The target is an ArsC family reductase from Gammaproteobacteria: MITLYGISNCDTVRKSGKWLDAQGIEWTLHDYRKHGLDDALAADLLAAFGAERLINKRGTTWRQLDASEQHKITDPASAIKLMQTYPALIKRPIVHARTHGWLLGYDQLMVLSG

The starting design is a 91-residue minibinder: MSAEERIRASYRELVRILGGEPENKAYRLALSHARDVVDAIADPSTTADDIYWFVDELDDFLYSYGRLPPEALRIFAELKRAAKEYAEALQ

Modelled complex:
């Protein structure tokens, strides 16, 4: 069983699901907007990847934040709140697999085939 | 036209449609999202994941803030298709 994390409207989530289906891998979606992003989940993601890998600073969502919002990434508790407020900042897809733990990115997903 | 040429052409059209209202925050953000895709394809270090990520961020914006003219929405659909084609060619 694989859990795919993201937002259900995203092309990366759809692409990842199609790939998992093609591999015969059972999976379910945890959609941040529908199922929530609670403190424990956000903390687990930060611990697994760190803010630098996890948070996209190259795009518009990050640039529209003022300096006080951007500063929240320097502290785990405030970073969690930032992620909960702006889940679009979280790079995706993210997968949790019992066999491999946390994986980030479509290319990393492919390790599940082997 | 190549996927890259289609991305650039779509961005130019979006600037034409949306660029005349600089005080309109939604239009500014929409153009910023489109520009992220253009800038990404100009960067030789860009991976397929990067492109998909920018497309996802654009989709989230359009879904959350979508008070854009229908003409612009059609162009964004074309931009997304071309961006995905571009990314698939990188893989």
């Amino acid at each position: 069983m694989i859990t795919l994390y993201g937002i259900s409207n995203c092309d990366t989530v759809r692409k990842s699901g199609k790939w998992l289906d093609a591999q015969g891998i059972e999976w379910t979606l945890h959609d941040y907007r529908k199922h929530g992003l609670d403190d424990a989940l956000a903390a687990d993601l930060l611990a697994a990847f760190g803010a630098e890998r996890l948070i996209n600073k190259r795009g518009t969502t990050w640039r529209q934040l003022d300096a006080s919002e951007q500063h929240k990434i320097t502290d785990p508790a405030s970073a969690i709140k930032l992620m909960q407020t702006y889940p679009a900042l979280i790079k995706r897809p993210i997968v949790h697999a019992r066999t491999h733990g946390w994986l980030l990115g479509y290319d990393q997903l492919m390790v599940l085939s082997g | 036209m190549s996927a890259e040429e289609r991305i650039r052409a779509s961005y130019r059209e979006l600037v034409r449609i949306l660029g005349g209202e600089p005080e309109n925050k939604a239009y500014r953000l929409a153009l910023s999202h489109a520009r992220d895709v253009v800038d990404a394809i100009a960067d030789p270090s860009t991976t397929a994941d990067d492109i998909y990520w920018f497309v996802d961020e654009l989709d989230d914006f359009l879904y959350s803030y979508g008070r854009l003219p229908p003409e612009a929405l059609r162009i964004f659909a074309e931009l997304k298709r071309a961006a995905k084609e571009y990314a698939e060619a990188l893989q």

The binder meets the target mainly through its second and third helices. Helix 2 lies against target Gly59, Thr60 and Arg63. Helix 3 presents acidic and aromatic side chains to a surface that includes target Asn9 to Thr12 and the basic Arg33, Arg58, Lys91 and Arg92, while helix 4 reaches target Asp11.

All structures and effects on binding here are computed predictions, and they may be mistaken. Each variant is built on, and compared with, the working design, meaning the best one so far.

## Variant 1: Q91H

Q91H is predicted to stabilize the complex and enters the working design. The binder's terminal glutamine only grazes target Lys15, Tyr106 and Asp107. Histidine forms a hydrogen bond to that aspartate, which may help secure the end of the chain.

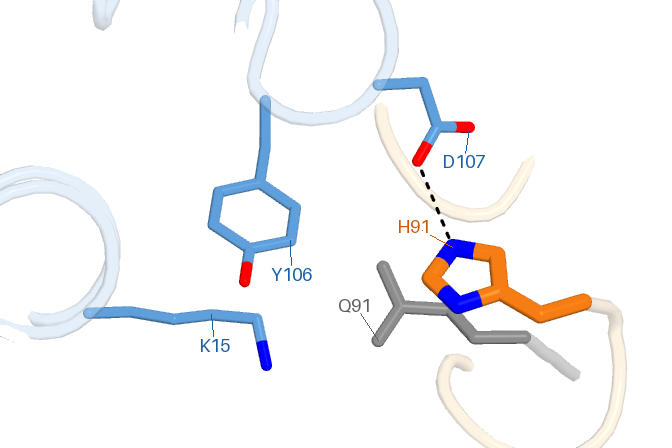
Q91H, with the old side chain in gray, the new one in orange, and target Lys15, Tyr106 and Asp107 in blue. The close-ups each come from a single predicted structure, whose polar contacts are dashed; a bond that most other predictions lack is treated as absent in the text.

## Variant 2: W53F, D60E, K84L

Together, W53F, D60E and K84L are predicted to destabilize the complex, so they are dropped. Binder Phe53 still rests against target Lys91 but lacks the ring NH that lets tryptophan bond to the backbone of target Arg92. Binder Glu60 keeps the salt bridge to target Arg33, while Leu84 gives up the one to target Asp11. Either lost interaction could contribute.

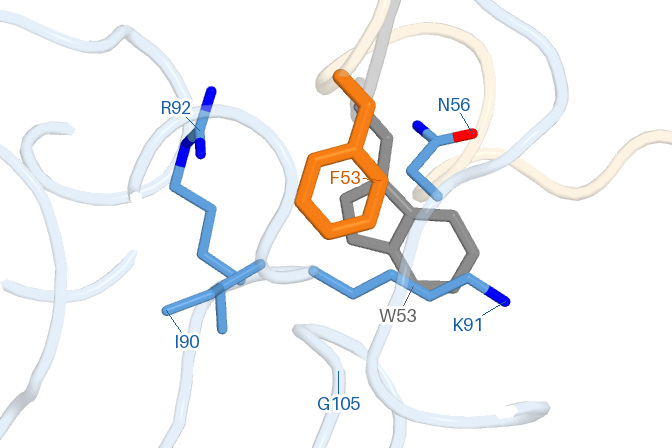
W53F among target Asn56, Ile90, Lys91, Arg92 and Gly105.

## Variant 3: V55R, D59H

The pair V55R and D59H is predicted to destabilize the complex and is set aside. Binder Arg55 gains a salt bridge to target Asp11, and His59 trades a repulsion with that aspartate for a bond to the backbone of target Asn9. Losses elsewhere may outweigh these gains: the binder's Asp56 backbone releases target Arg92, and its Glu88 no longer pairs with target Lys15.

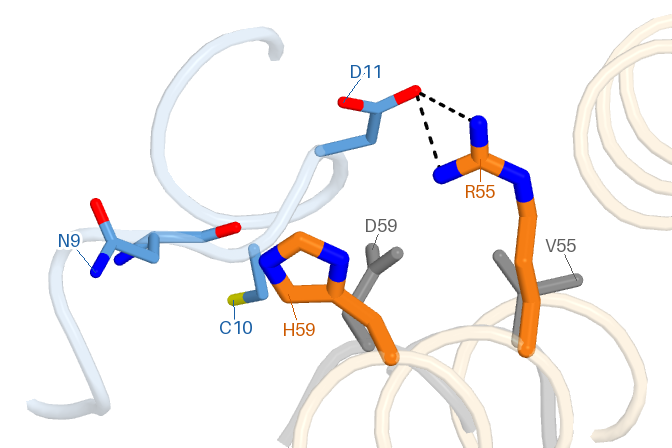
V55R and D59H beside target Asn9, Cys10 and Asp11.

## Variant 4: S64R, K84M

Combining S64R with K84M is predicted to stabilize the complex, and both carry forward. Binder Ser64 has no lasting contact, whereas arginine lies against target Arg33 despite their like charges. Binder Met84 exchanges lysine's salt bridge to target Asp11 for packing against both Asp11 and Thr12. Broader packing may explain the gain, though neither substitution is tested alone.

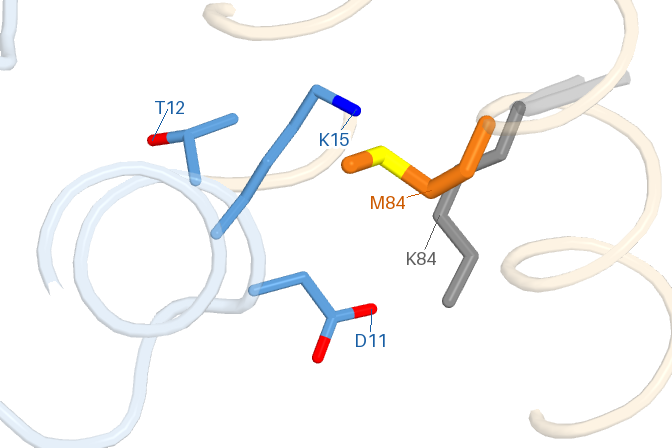
K84M near target Asp11, Thr12 and Lys15.

## Variant 5: D36S

D36S is predicted to destabilize the complex strongly, so the aspartate stays. Binder Asp36 touches target Gly59, bonds to the backbone and side chain of target Thr60, and pairs with target Arg63. Serine, shorter and uncharged, manages only a hydrogen bond to the arginine. The carboxylate appears to tie this whole patch together.

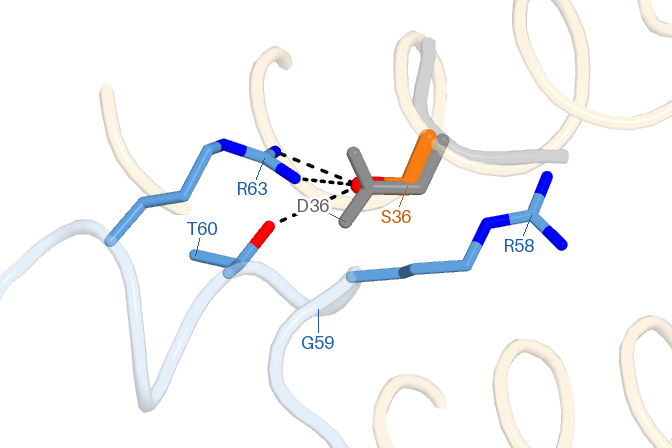
D36S with target Arg58, Gly59, Thr60 and Arg63.

## Variant 6: D49L, D56S, H91F

Introducing D49L, D56S and H91F is predicted to destabilize the complex, and none is kept. Binder Leu49 cannot make aspartate's bond to the backbone of target Tyr106. Binder Ser56 still bonds to target Arg92 but loses the salt bridge, along with the bonds to target Thr12. Binder Phe91 leaves target Asp107 to lean on Tyr106. The combined loss of polar contacts is a likely cause.

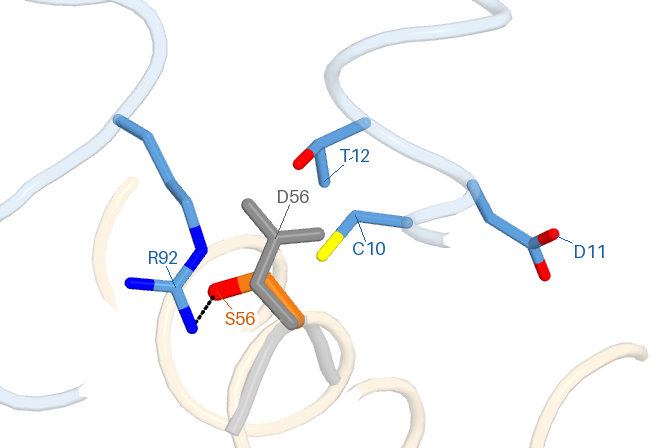
D56S facing target Cys10, Asp11, Thr12 and Arg92.

## Variant 7: E88D

With E88D, predicted stability is essentially unchanged, and the working design keeps glutamate. Either acid at this helix 4 position forms a salt bridge with target Lys15, suggesting that the flexible lysine accommodates both lengths.

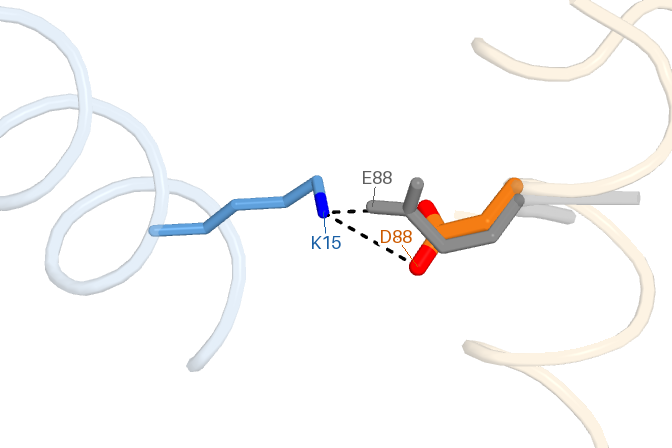
E88D opposite target Lys15.

## Variant 8: H91Q

The reversion H91Q is predicted to make little difference, so histidine remains. The binder's glutamine now settles against target Tyr106 in place of the bond to Asp107. This sits awkwardly with the first variant and casts doubt on any firm advantage for histidine.

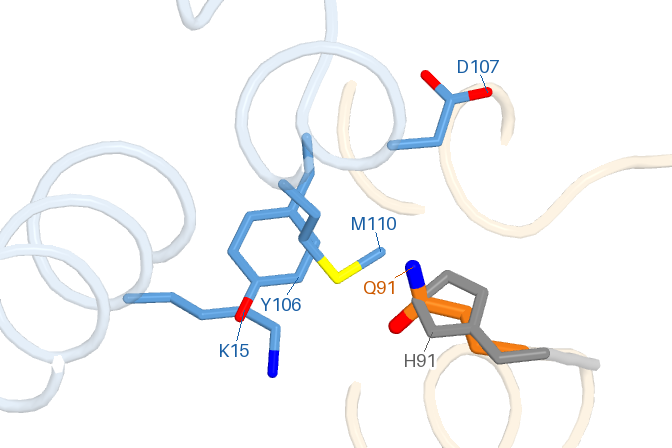
H91Q near target Lys15, Tyr106, Asp107 and Met110.

## Variant 9: F54A

F54A is predicted to leave stability about the same and is not adopted. The binder's phenyl ring covers target Arg58 and Gly59, while alanine makes no consistent contact. A large hydrophobic group apparently earns little against this polar loop.

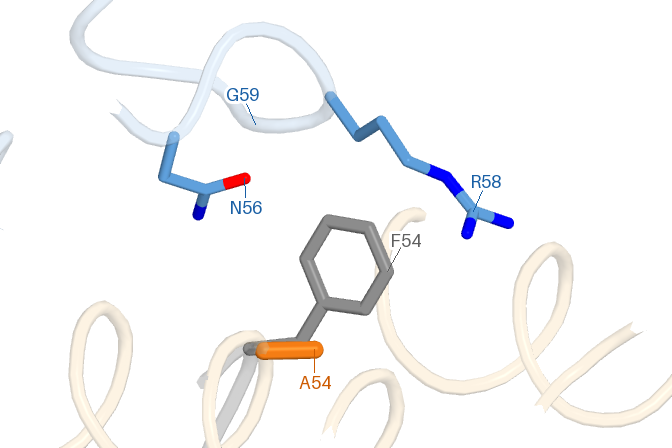
F54A beside target Asn56, Arg58 and Gly59.

## Variant 10: D59L, D60K

D59L with D60K is predicted to destabilize the complex, so both aspartates remain. Binder Leu59 loses contact with target Cys10 and the backbone of Asp11. At binder position 60, a salt bridge to target Arg33 gives way to a positive charge near both Arg33 and Arg92. That repulsion plausibly adds to the cost.

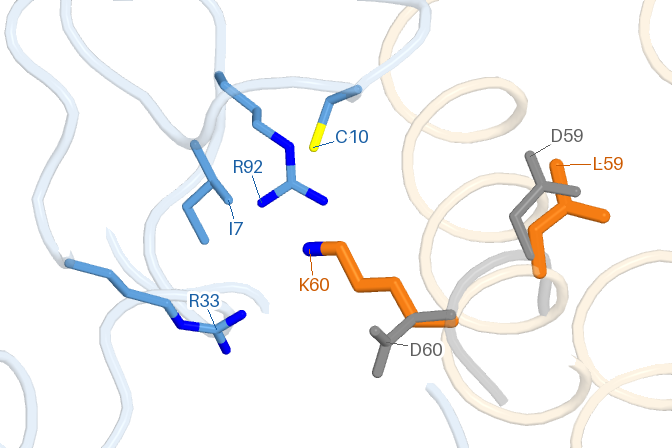
D59L and D60K near target Cys10, Arg33 and Arg92, with the old binder overlaid on the new pose.

## Variant 11: A9E, H91Q

Predicted stability hardly moves with A9E and H91Q, and neither is taken up. Binder position 9, on helix 1, has no regular contact with the target in either form. Binder Gln91 this time keeps the hydrogen bond to target Asp107, so it seems able to do histidine's job.

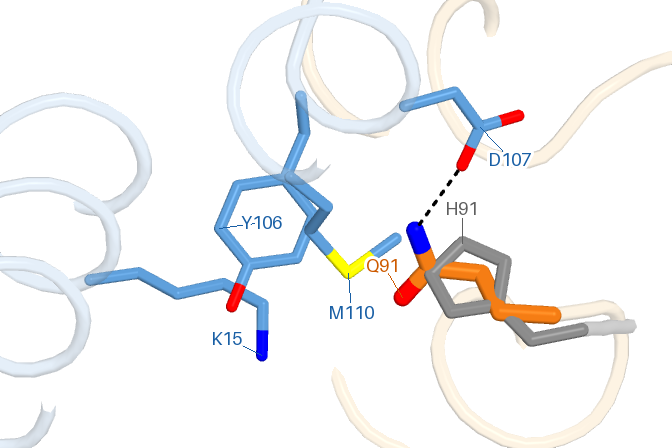
H91Q with target Lys15, Tyr106, Asp107 and Met110.

## Variant 12: M84R, H91Q

M84R plus H91Q is predicted to destabilize the complex severely and is discarded. Binder Arg84 pairs with target Asp11 but also approaches the positive target Arg14, and binder Asp56 loses its packing and backbone bond to target Arg92. Binder Gln91 only brushes target Lys15. Because H91Q alone is neutral, the arginine is the likelier cause. The starting lysine is positive too, so bulk may matter alongside charge.

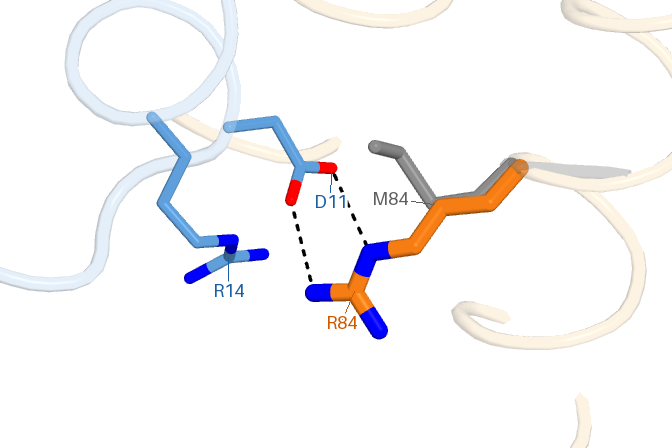
M84R near target Asp11 and Arg14, with the old binder overlaid on the new pose.

## Variant 13: H33F

H33F is predicted to be roughly neutral, leaving the working design as it is. Both rings sit against target Thr60, and the hydrogen bond to that residue comes from the binder's backbone. Histidine's polar nitrogens therefore seem dispensable.

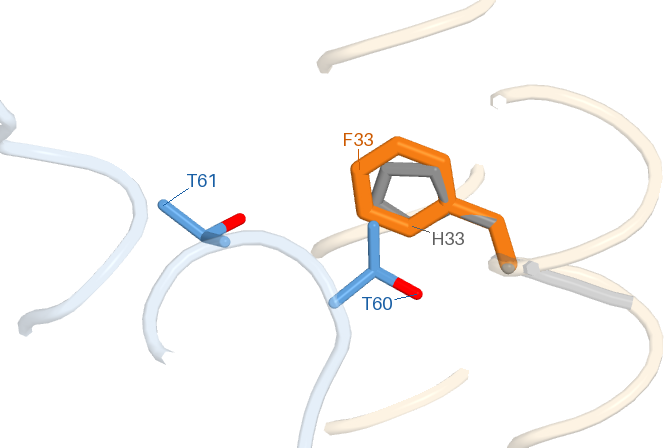
H33F beside target Thr60 and Thr61.

## Variant 14: T46S, E88D, H91Q

As a set, T46S, E88D and H91Q are predicted to stabilize the complex, and all join the working design. In a binder loop, Ser46 loses threonine's hydrogen bond to target Arg58. Binder Asp88 keeps the salt bridge to target Lys15, and Gln91 shifts from target Asp107 to Tyr106. The latter two substitutions are neutral singly, which points to T46S or a joint effect, but the contacts do not explain the gain.

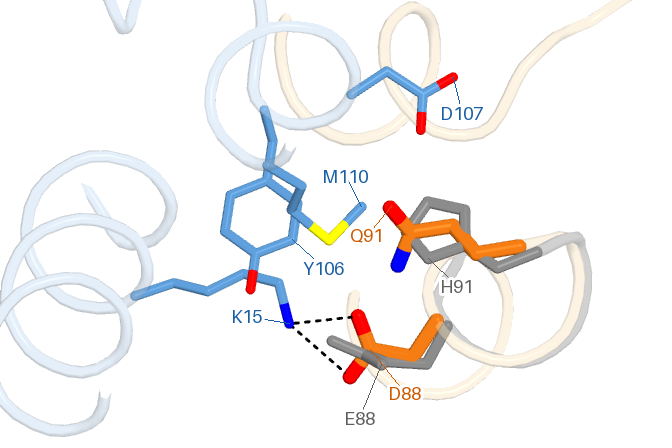
E88D and H91Q near target Lys15, Tyr106, Asp107 and Met110.

## Variant 15: H33F, D50A, F54Q

The combination of H33F, D50A and F54Q is predicted to stabilize the complex and carries forward. Binder Phe33 preserves the contacts with target Thr60, while Ala50 gives up a salt bridge to target Arg58. Binder Asp56 also loses its salt bridge to target Arg92. In return, binder Gln54 bonds to target Asn56 and the backbone of Arg58. An amide may suit this polar loop better than phenylalanine or alanine, though its share is not isolated.

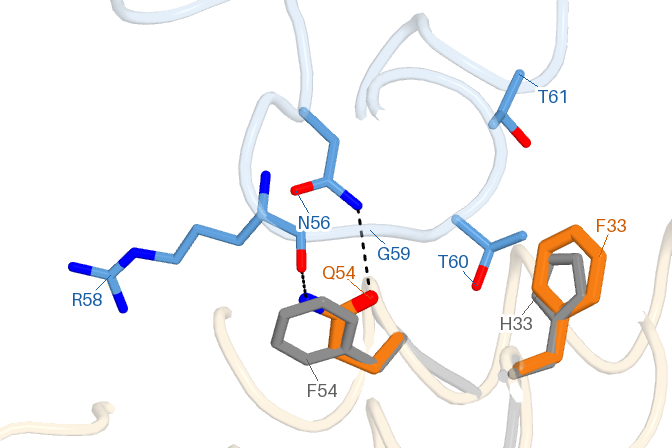
F54Q and H33F along target Asn56 and Arg58 to Thr61.

## Variant 16: L29E, E57A

L29E and E57A are predicted to destabilize the complex by a wide margin, and both are dropped. Binder Glu29 loses leucine's packing against target Gln64. Binder Ala57 touches target Arg58 but cannot replace glutamate's hydrogen bonds to target Asn56 and Thr61. Binder Ser32 also loses its bonds to target Thr60 and Arg63, suggesting a disturbance across the network.

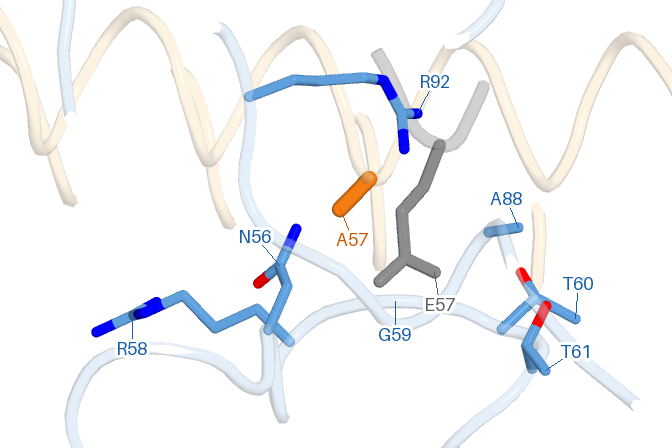
E57A among target Asn56, Arg58 to Thr61, Ala88 and Arg92.

## Variant 17: D36E, Y52R, W53D

Making D36E, Y52R and W53D together is predicted to destabilize the complex, so the working design stands. Binder Glu36 still pairs with target Arg63 but loses the bonds to Thr60, perhaps because it is too long. Binder Asp53 lacks tryptophan's bond to the backbone of target Arg92. Binder Arg52 leaves target Lys15 and gains a salt bridge to Asp107, which apparently does not compensate.

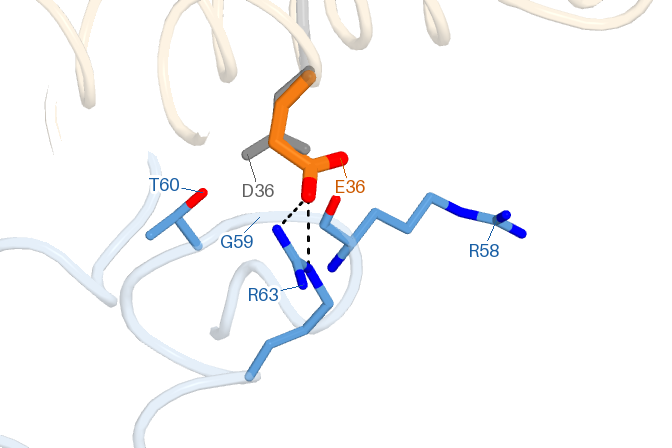
D36E with target Arg58, Gly59, Thr60 and Arg63.

## Variant 18: D59K, Y63N

D59K paired with Y63N is predicted to destabilize the complex and is not retained. Binder Lys59 turns a repulsion with target Asp11 into a salt bridge, but loses the bond to that residue's backbone. The smaller binder Asn63 scarcely reaches target Asn9, where tyrosine packs. Binder Asp56 again loses contacts with target Arg92, and these losses may outweigh the better charge match.

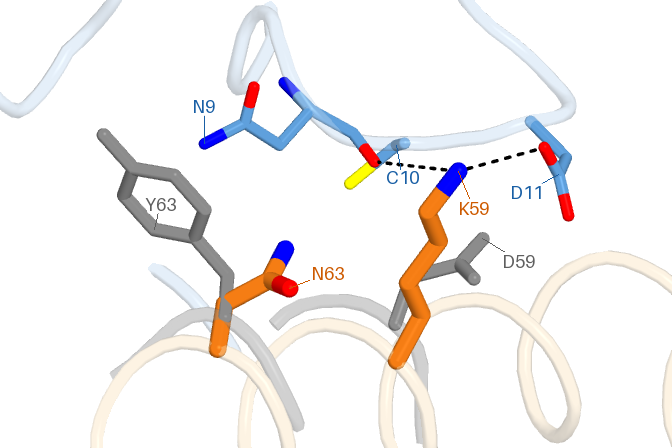
D59K and Y63N beside target Asn9, Cys10 and Asp11.

## The final design

The best design overall is variant 15: MSAEERIRASYRELVRILGGEPENKAYRLALSFARDVVDAIADPSSTADAIYWQVDELDDFLYRYGRLPPEALRIFAELKRAAMEYADALQ

It carries H33F, T46S, D50A, F54Q, S64R, K84M and E88D, with position 91 back at glutamine. Together these substitutions are predicted to stabilize the complex greatly relative to the start, and the interface is modelled with confidence.

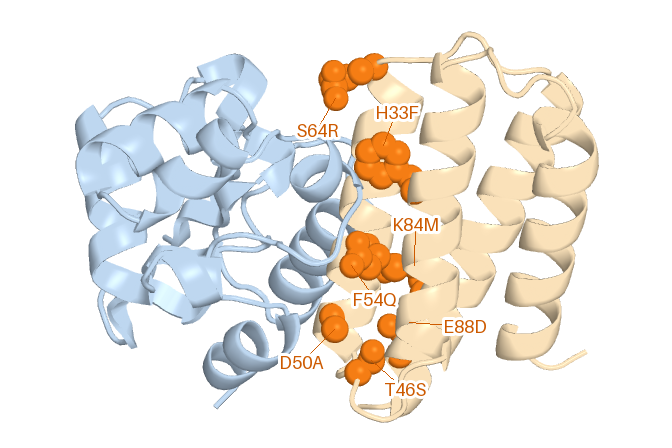
The final complex, with the target in pale blue, the binder in pale orange, and side chains that differ from the start as orange spheres.

## What this target wants from a binder

The predictions favor well-placed hydrogen bonds, many to the target's backbone. The clearest case is binder Asp36, whose short acidic side chain engages target Thr60 and Arg63 at once. Evidence from combined substitutions also supports binder Asp56 at target Thr12 and Arg92, binder Glu57 at target Asn56 and Thr61, and binder Asp60 at target Arg33. Binder Trp53 supplies both packing and a hydrogen bond donor.

Around this core, the favored binder has an amide at position 54, tyrosines at 52 and 63, a long arginine at 64 and a flexible, uncharged methionine at 84, although none is tested singly. There is more freedom elsewhere: histidine or phenylalanine at 33, either acid at 88, and histidine or glutamine at 91.

The predictions argue against trimming the binder's acids at 36, 56 and 57, or placing lysine at 60 or arginine at 84 near the target's own arginines. They also caution against chasing salt bridges. Every variant that introduces a positive side chain to pair with target Asp11 fares worse, and each loses the backbone bond from binder Asp56 to target Arg92.